Q: The target is a bacterial peptidase M15A C-terminal domain-containing protein, possibly just one domain of it: MTMREFYKPKHFLTRELVDKETFATFGESALMFFDVRLLKTIDGIREHFNKPITINNWHVGGPYDSRGLRRPADKTGADYSQHRFGRAVDFNVREMSADEVRKYIIAHQNEFPFNEICAMELDVSWVHIDFRNISHNGIYLFKG

The starting binder is a nanobody, numbered sequentially along its chain: EVQLVESGGGLVQAGGSLRLSCVASGIPVEDHQMAWYRQPPGNERDWVATIFDDFIAYADSVKGRFTVSRDNAKNTLYLQMNSLEPEDTATYYCWDQNNRIWGQGTLVTVSS

Where do the two meet?

A: The site includes a target helix carrying Lys103, Ile106 and Ala107, strand residues Leu122 and Leu141, and loop residues 135 to 139 and Lys143. The nanobody's CDR2 covers the hydrophobic part, CDR1 reaches the backbone around Leu141, and CDR3 meets the 135 to 139 loop. All structures and outcomes here are computed, not measured, with each effect taken from comparing scores of predicted interfaces. Each mutant is judged against the parent sequence, the best design up to that point.

Q: Proline 28, in the nanobody's CDR1, has no steady contact with the target. What does proline 28 to isoleucine do?

A: It is predicted to be neutral. Ile28 makes no steady contact either, so the parent sequence stays.

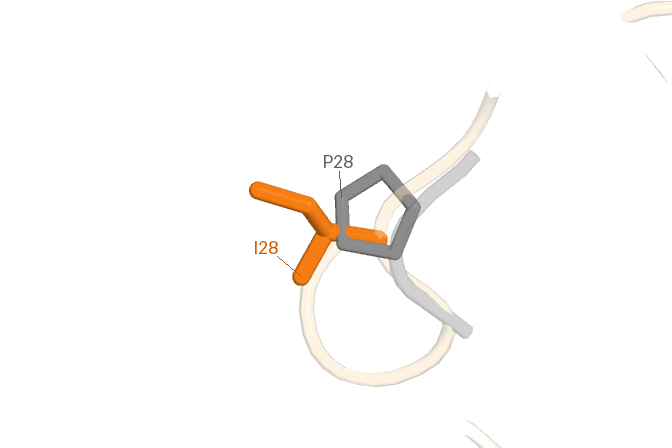
Proline 28 to isoleucine, with no target residue near enough to draw; close-ups show old side chains in gray, new ones in orange and target residues in blue. Only one of the repeated predictions is pictured each time, with dashes for its possible hydrogen bonds; only those that persist from model to model count as bonds in the text.

Q: What about proline 28 to asparagine together with phenylalanine 52 to leucine? Phe52, in CDR2, rests against the target's Leu122 and Leu141.

A: This is also computed to be neutral and is not kept. Asn28 stays clear of the target, while Leu52 touches both leucines, probably supplying enough hydrophobic surface. Elsewhere, the binder's Trp95 gains a hydrogen bond to the target's Asn137 backbone, and the binder's Asp54 loses its salt bridge to Lys143.

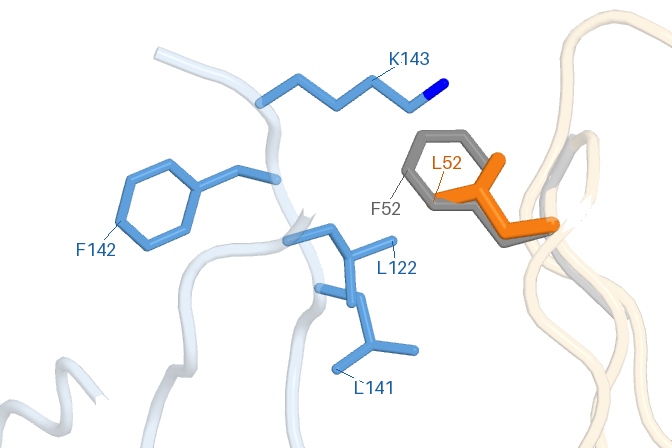
Phenylalanine 52 to leucine, with the target's Leu122, Leu141, Phe142 and Lys143.

Q: Asp53, in CDR2, lies against the target's Lys143 and forms a salt bridge with it. How does aspartate 53 to glutamate fare?

A: The score is about level, so aspartate stays. Glu53 preserves both contacts, and the flexible lysine presumably accommodates the extra length.

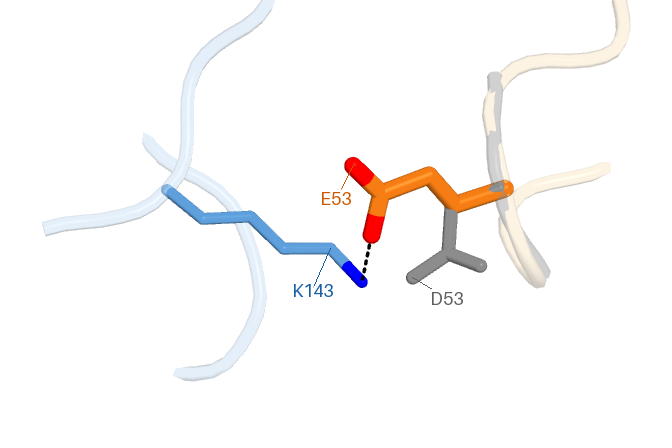
Aspartate 53 to glutamate, with the target's Lys143.

Q: And aspartate 53 to asparagine, at that same salt bridge?

A: That is predicted to impair binding and is dropped. No reliable binding arrangement emerges. A side chain that is both short and uncharged may hold the target's Lys143 poorly, though this does not establish that charge is required.

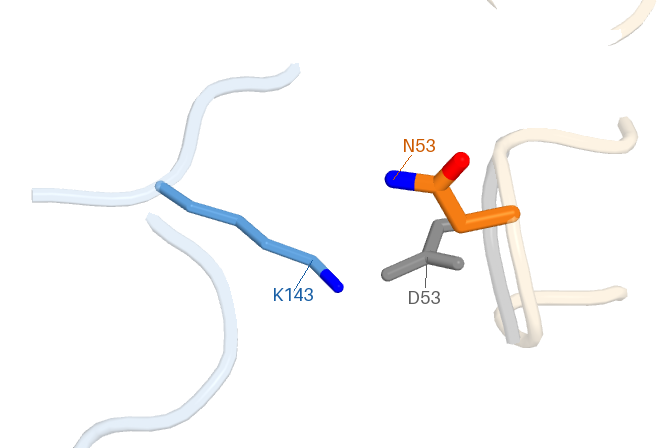
Aspartate 53 to asparagine, with the target's Lys143.

Q: Phe52 and Phe55 of CDR2 both touch the target's Leu122 and Leu141, and Phe55 also reaches Lys103 and Ile106. What about phenylalanine 52 to tryptophan with phenylalanine 55 to leucine?

A: The pair is predicted to be strongly deleterious and is discarded. The nanobody cannot be placed with confidence. Tryptophan may crowd the patch, or leucine may underfill it, but the effects cannot be separated.

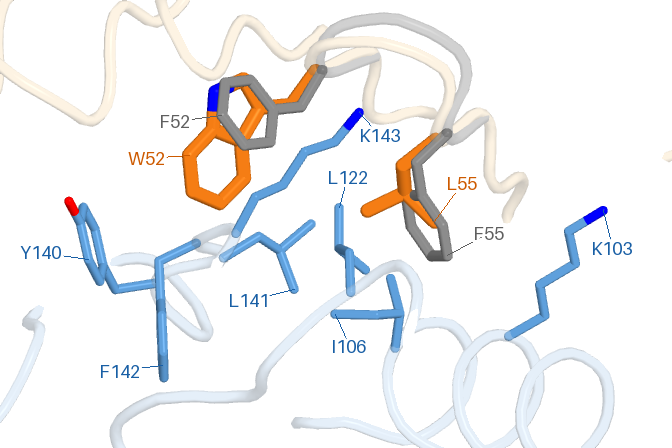
Phenylalanine 52 to tryptophan and phenylalanine 55 to leucine, laid onto the parent's pose, with target residues including Ile106, Leu122 and Leu141.

Q: Ala57, in CDR2, touches the target's Ile106, while Asn99, in CDR3, has no steady contact. What follows from alanine 57 to valine plus asparagine 99 to serine?

A: This mutant is predicted to improve binding greatly and becomes the parent sequence. Val57 spans the target's Lys103, Ile106 and Ala107, and the binder's framework Tyr37 gains a hydrogen bond to Asn137. Ser99 has no steady contact. Valine plausibly fills space against the helix, although neither substitution is tested alone.

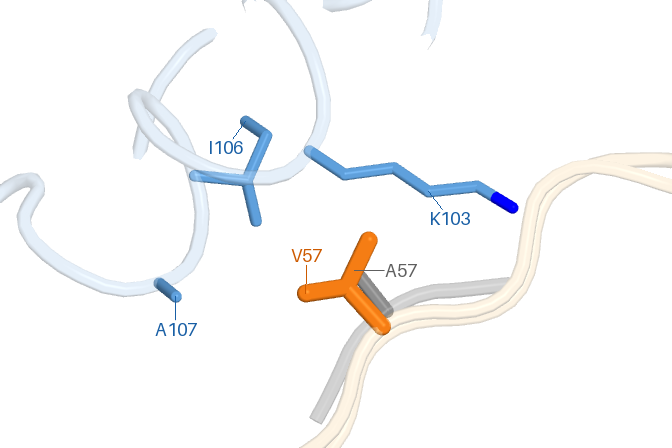
Alanine 57 to valine, with the target's Lys103, Ile106 and Ala107.

Q: Gln33, in CDR1, hydrogen-bonds to the backbone of the target's Ile139 and Leu141 and leans on Leu141. What does glutamine 33 to phenylalanine do?

A: It is computed to be highly unfavorable, so glutamine stays. The predicted placement becomes uncertain. Phenylalanine has no amide to pair with that backbone, which likely costs the binder an anchor.

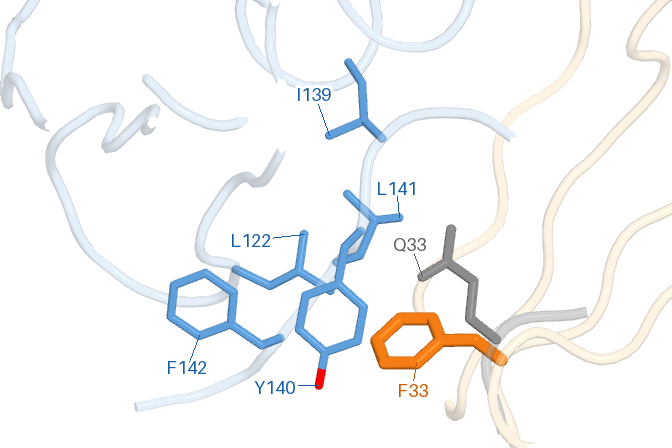
Glutamine 33 to phenylalanine, with target residues including Ile139, Tyr140 and Leu141.

Q: Val29, also in CDR1, makes no steady contact with the target. What about valine 29 to leucine?

A: It is predicted to be beneficial and is carried into the parent sequence. Leu29 has no steady target contact either, so the contacts do not explain the gain.

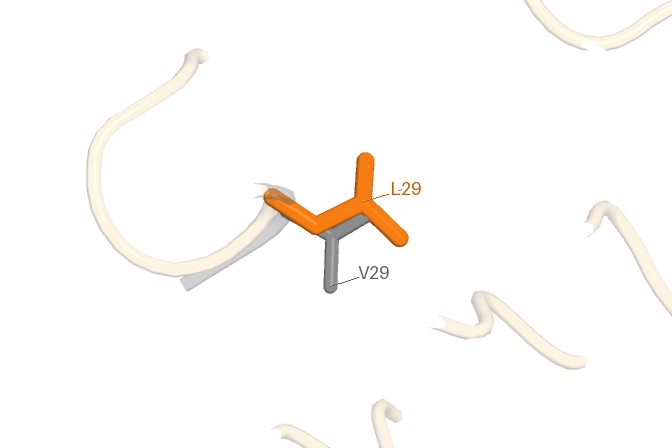
Valine 29 to leucine, with no target residue near enough to draw.

Q: The binder's Phe52 now touches the target's Leu122, Leu141 and Lys143, and Val57 sits against Lys103, Ile106 and Ala107. How does phenylalanine 52 to leucine with valine 57 to phenylalanine compare?

A: It is far inferior by the score and is dropped. Leu52 retains only Leu141, and Phe57 trades Ala107 for Leu141. The binder's Phe55 shifts from the target's Arg102 and Lys103 toward Asp123. Since Leu52 is tolerated in an earlier mutant, crowding by Phe57 is the likelier cause, but it is not isolated.

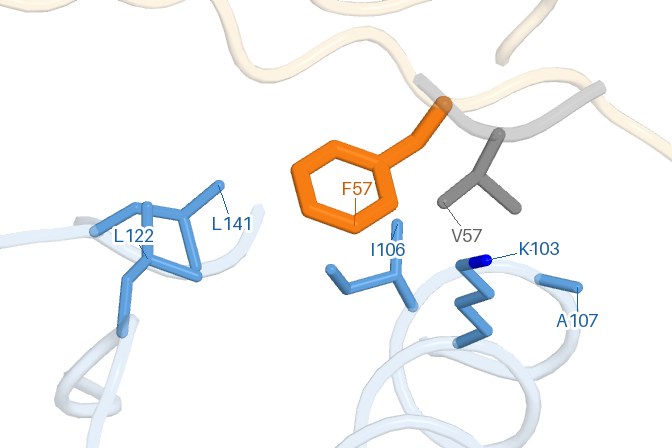
Valine 57 to phenylalanine, with the target's Lys103, Ile106, Ala107, Leu122 and Leu141.

Q: What about glutamine 33 to isoleucine, where the binder bonds to the backbone of the target's Ile139 and Leu141?

A: The substitution is predicted to impair binding severely and is not kept. Again there is no dependable model of the complex. Isoleucine is smaller than phenylalanine, which suggests that the lost hydrogen bonds matter more than ring bulk.

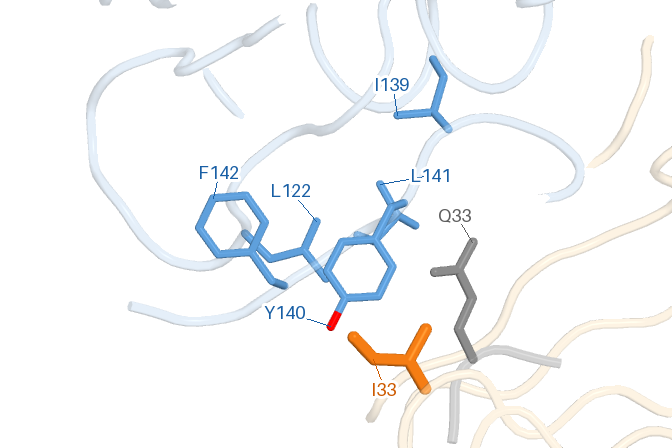
Glutamine 33 to isoleucine, with target residues including Ile139, Tyr140 and Leu141.

Q: The binder's Asp53 still pairs with the target's Lys143. What does aspartate 53 to tyrosine do?

A: It is predicted to be neutral, leaving the parent sequence unchanged. Tyr53 lies against Lys143 without a salt bridge, and the binder's Asp54 no longer sits near the like-charged target Asp123. Ring contact with the lysine and reduced repulsion may offset the lost charge pair.

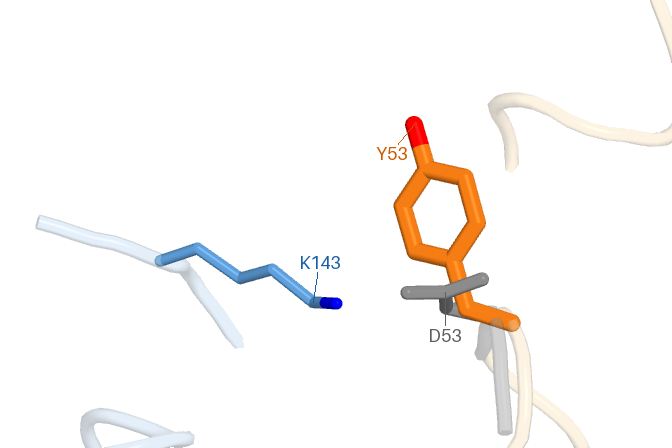
Aspartate 53 to tyrosine, with the target's Lys143.

Q: Thr50, in CDR2, only grazes the target's Ile106 and Leu141. How does threonine 50 to valine fare?

A: The score hardly moves, and threonine stays. Val50 settles against Ile106, while the binder's Asp46 gains a hydrogen bond to the target's Asn110 and its Trp47 reaches Gln109. Valine is close to threonine in shape, which may be why it fits without a clear advantage.

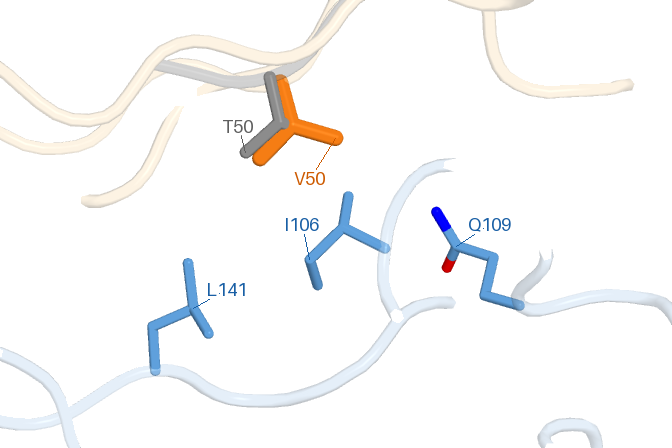
Threonine 50 to valine, with the target's Ile106, Gln109 and Leu141.

Q: Consider glutamine 33 to threonine with phenylalanine 55 to histidine. Gln33 bonds to the target's backbone, and Phe55 now touches the target's Arg102, Lys103, Ile106, Leu122 and Leu141.

A: Together they are computed to be very unfavorable and are discarded. The nanobody finds no well-defined position. Threonine may be too short to bridge the backbone groups, and histidine too polar for the patch, so either could be responsible.

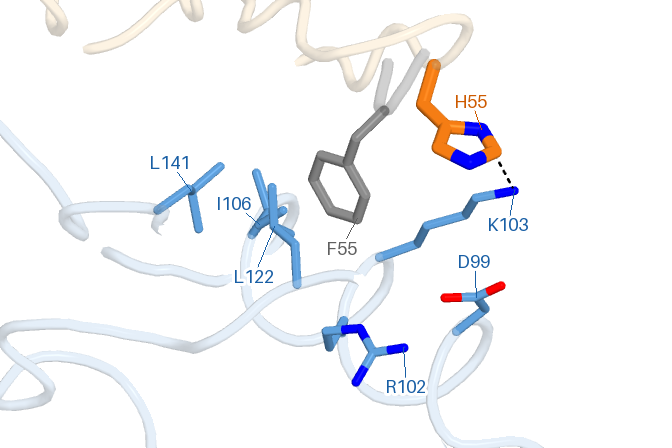
Phenylalanine 55 to histidine, with target residues including Arg102, Lys103, Ile106, Leu122 and Leu141.

Q: What about phenylalanine 55 to tyrosine alone, among those same target residues?

A: It is predicted to be strongly deleterious, so phenylalanine stays. Tyr55 gains a hydrogen bond to the target's Asp99 and keeps Lys103, Ile106 and Leu122, but loses Arg102 and Leu141. The binder's Trp95 and Trp102 also gain contacts with Asn137. The hydroxyl probably pulls the ring out of a close hydrophobic fit, at a cost the new contacts do not repay.

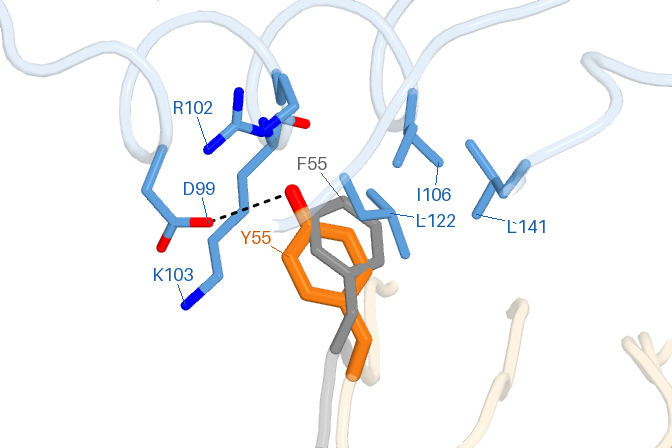
Phenylalanine 55 to tyrosine, with target residues including Asp99, Arg102, Ile106 and Leu141.

Q: In CDR2, Phe52 touches the target's Leu122, Leu141 and Lys143, while Tyr58 just brushes Ala107. What does phenylalanine 52 to tyrosine plus tyrosine 58 to phenylalanine do?

A: The combination is computed to be neutral and is not adopted. Both rings keep their predecessors' contacts. The binder's Trp102 reaches the target's Asn137, and the binder's Asp54 is no longer near Asp123. Position 52 seems to have room for a hydroxyl.

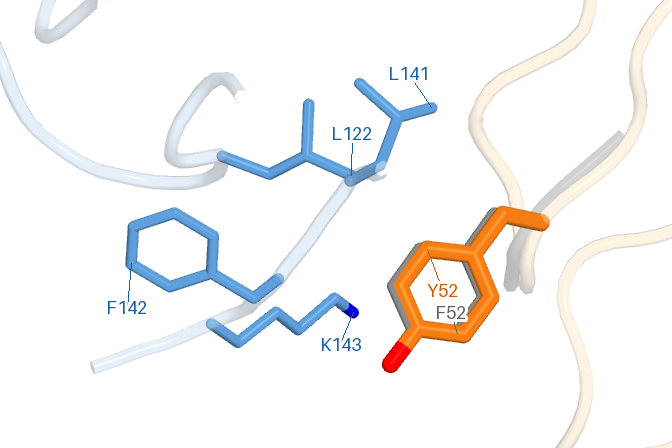
Phenylalanine 52 to tyrosine, with the target's Leu122, Leu141, Phe142 and Lys143.

Q: Thr50 lightly touches the target's Ile106 and Leu141, and Arg100, in CDR3, hydrogen-bonds to the target's His136. What about threonine 50 to arginine with arginine 100 to leucine?

A: This mutant is far inferior by the score and is dropped. No trustworthy arrangement is predicted. Arg50 would put a long, charged side chain beside hydrophobic residues, and Leu100 cannot make the side-chain hydrogen bond. Either or both may be to blame.

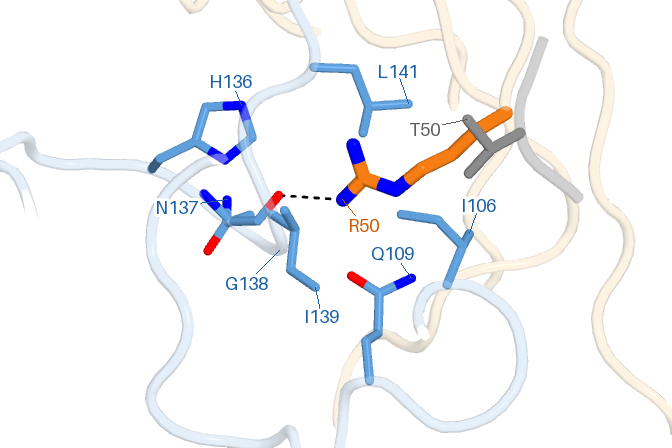
Threonine 50 to arginine, with target residues including Ile106, Gln109, Asn137 and Leu141.

Q: Which design is best overall?

A: The one carrying valine 29 to leucine, alanine 57 to valine and asparagine 99 to serine. It is far superior to the start by the score, and its interface is predicted with confidence: EVQLVESGGGLVQAGGSLRLSCVASGIPLEDHQMAWYRQPPGNERDWVATIFDDFIVYADSVKGRFTVSRDNAKNTLYLQMNSLEPEDTATYYCWDQNSRIWGQGTLVTVSS

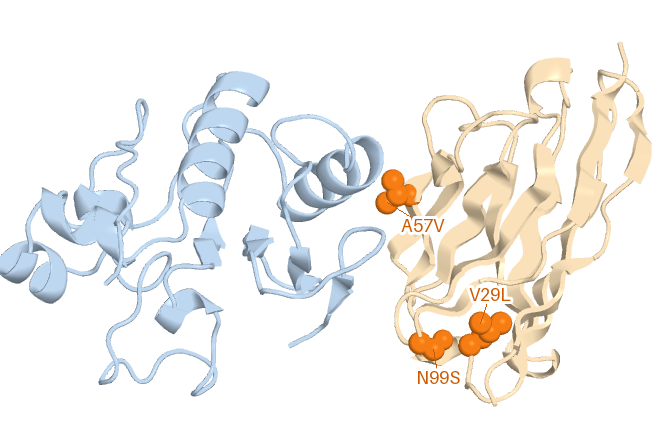
The final complex, with the target in pale blue, the binder in pale orange and side chains that differ from the start as orange spheres.

Q: What does this target want from a binder?

A: The predictions favor glutamine at binder position 33, bonded to the backbone of the target's Ile139 and Leu141, and phenylalanine at 55, seated among Ile106, Leu122 and Leu141. They favor valine at 57 against the helix, on evidence shared with Ser99, and leucine at 29 for reasons the contacts do not reveal. The binder's Trp47 adds packing on the helix, while Tyr37, Trp95, Gln97 and Arg100 engage the target's His136 and Asn137.

There is more freedom at binder position 52, which takes phenylalanine, tyrosine or, in one setting, leucine. Position 53 accepts an acid or tyrosine against the target's Lys143, and 50 accepts threonine or valine.

The predictions argue against hydrophobic replacements at 33, tyrosine at 55 and asparagine at 53. Bulk at 57, tryptophan at 52, leucine or histidine at 55, threonine at 33, arginine at 50 and leucine at 100 are also suspect, although each appears only alongside another substitution.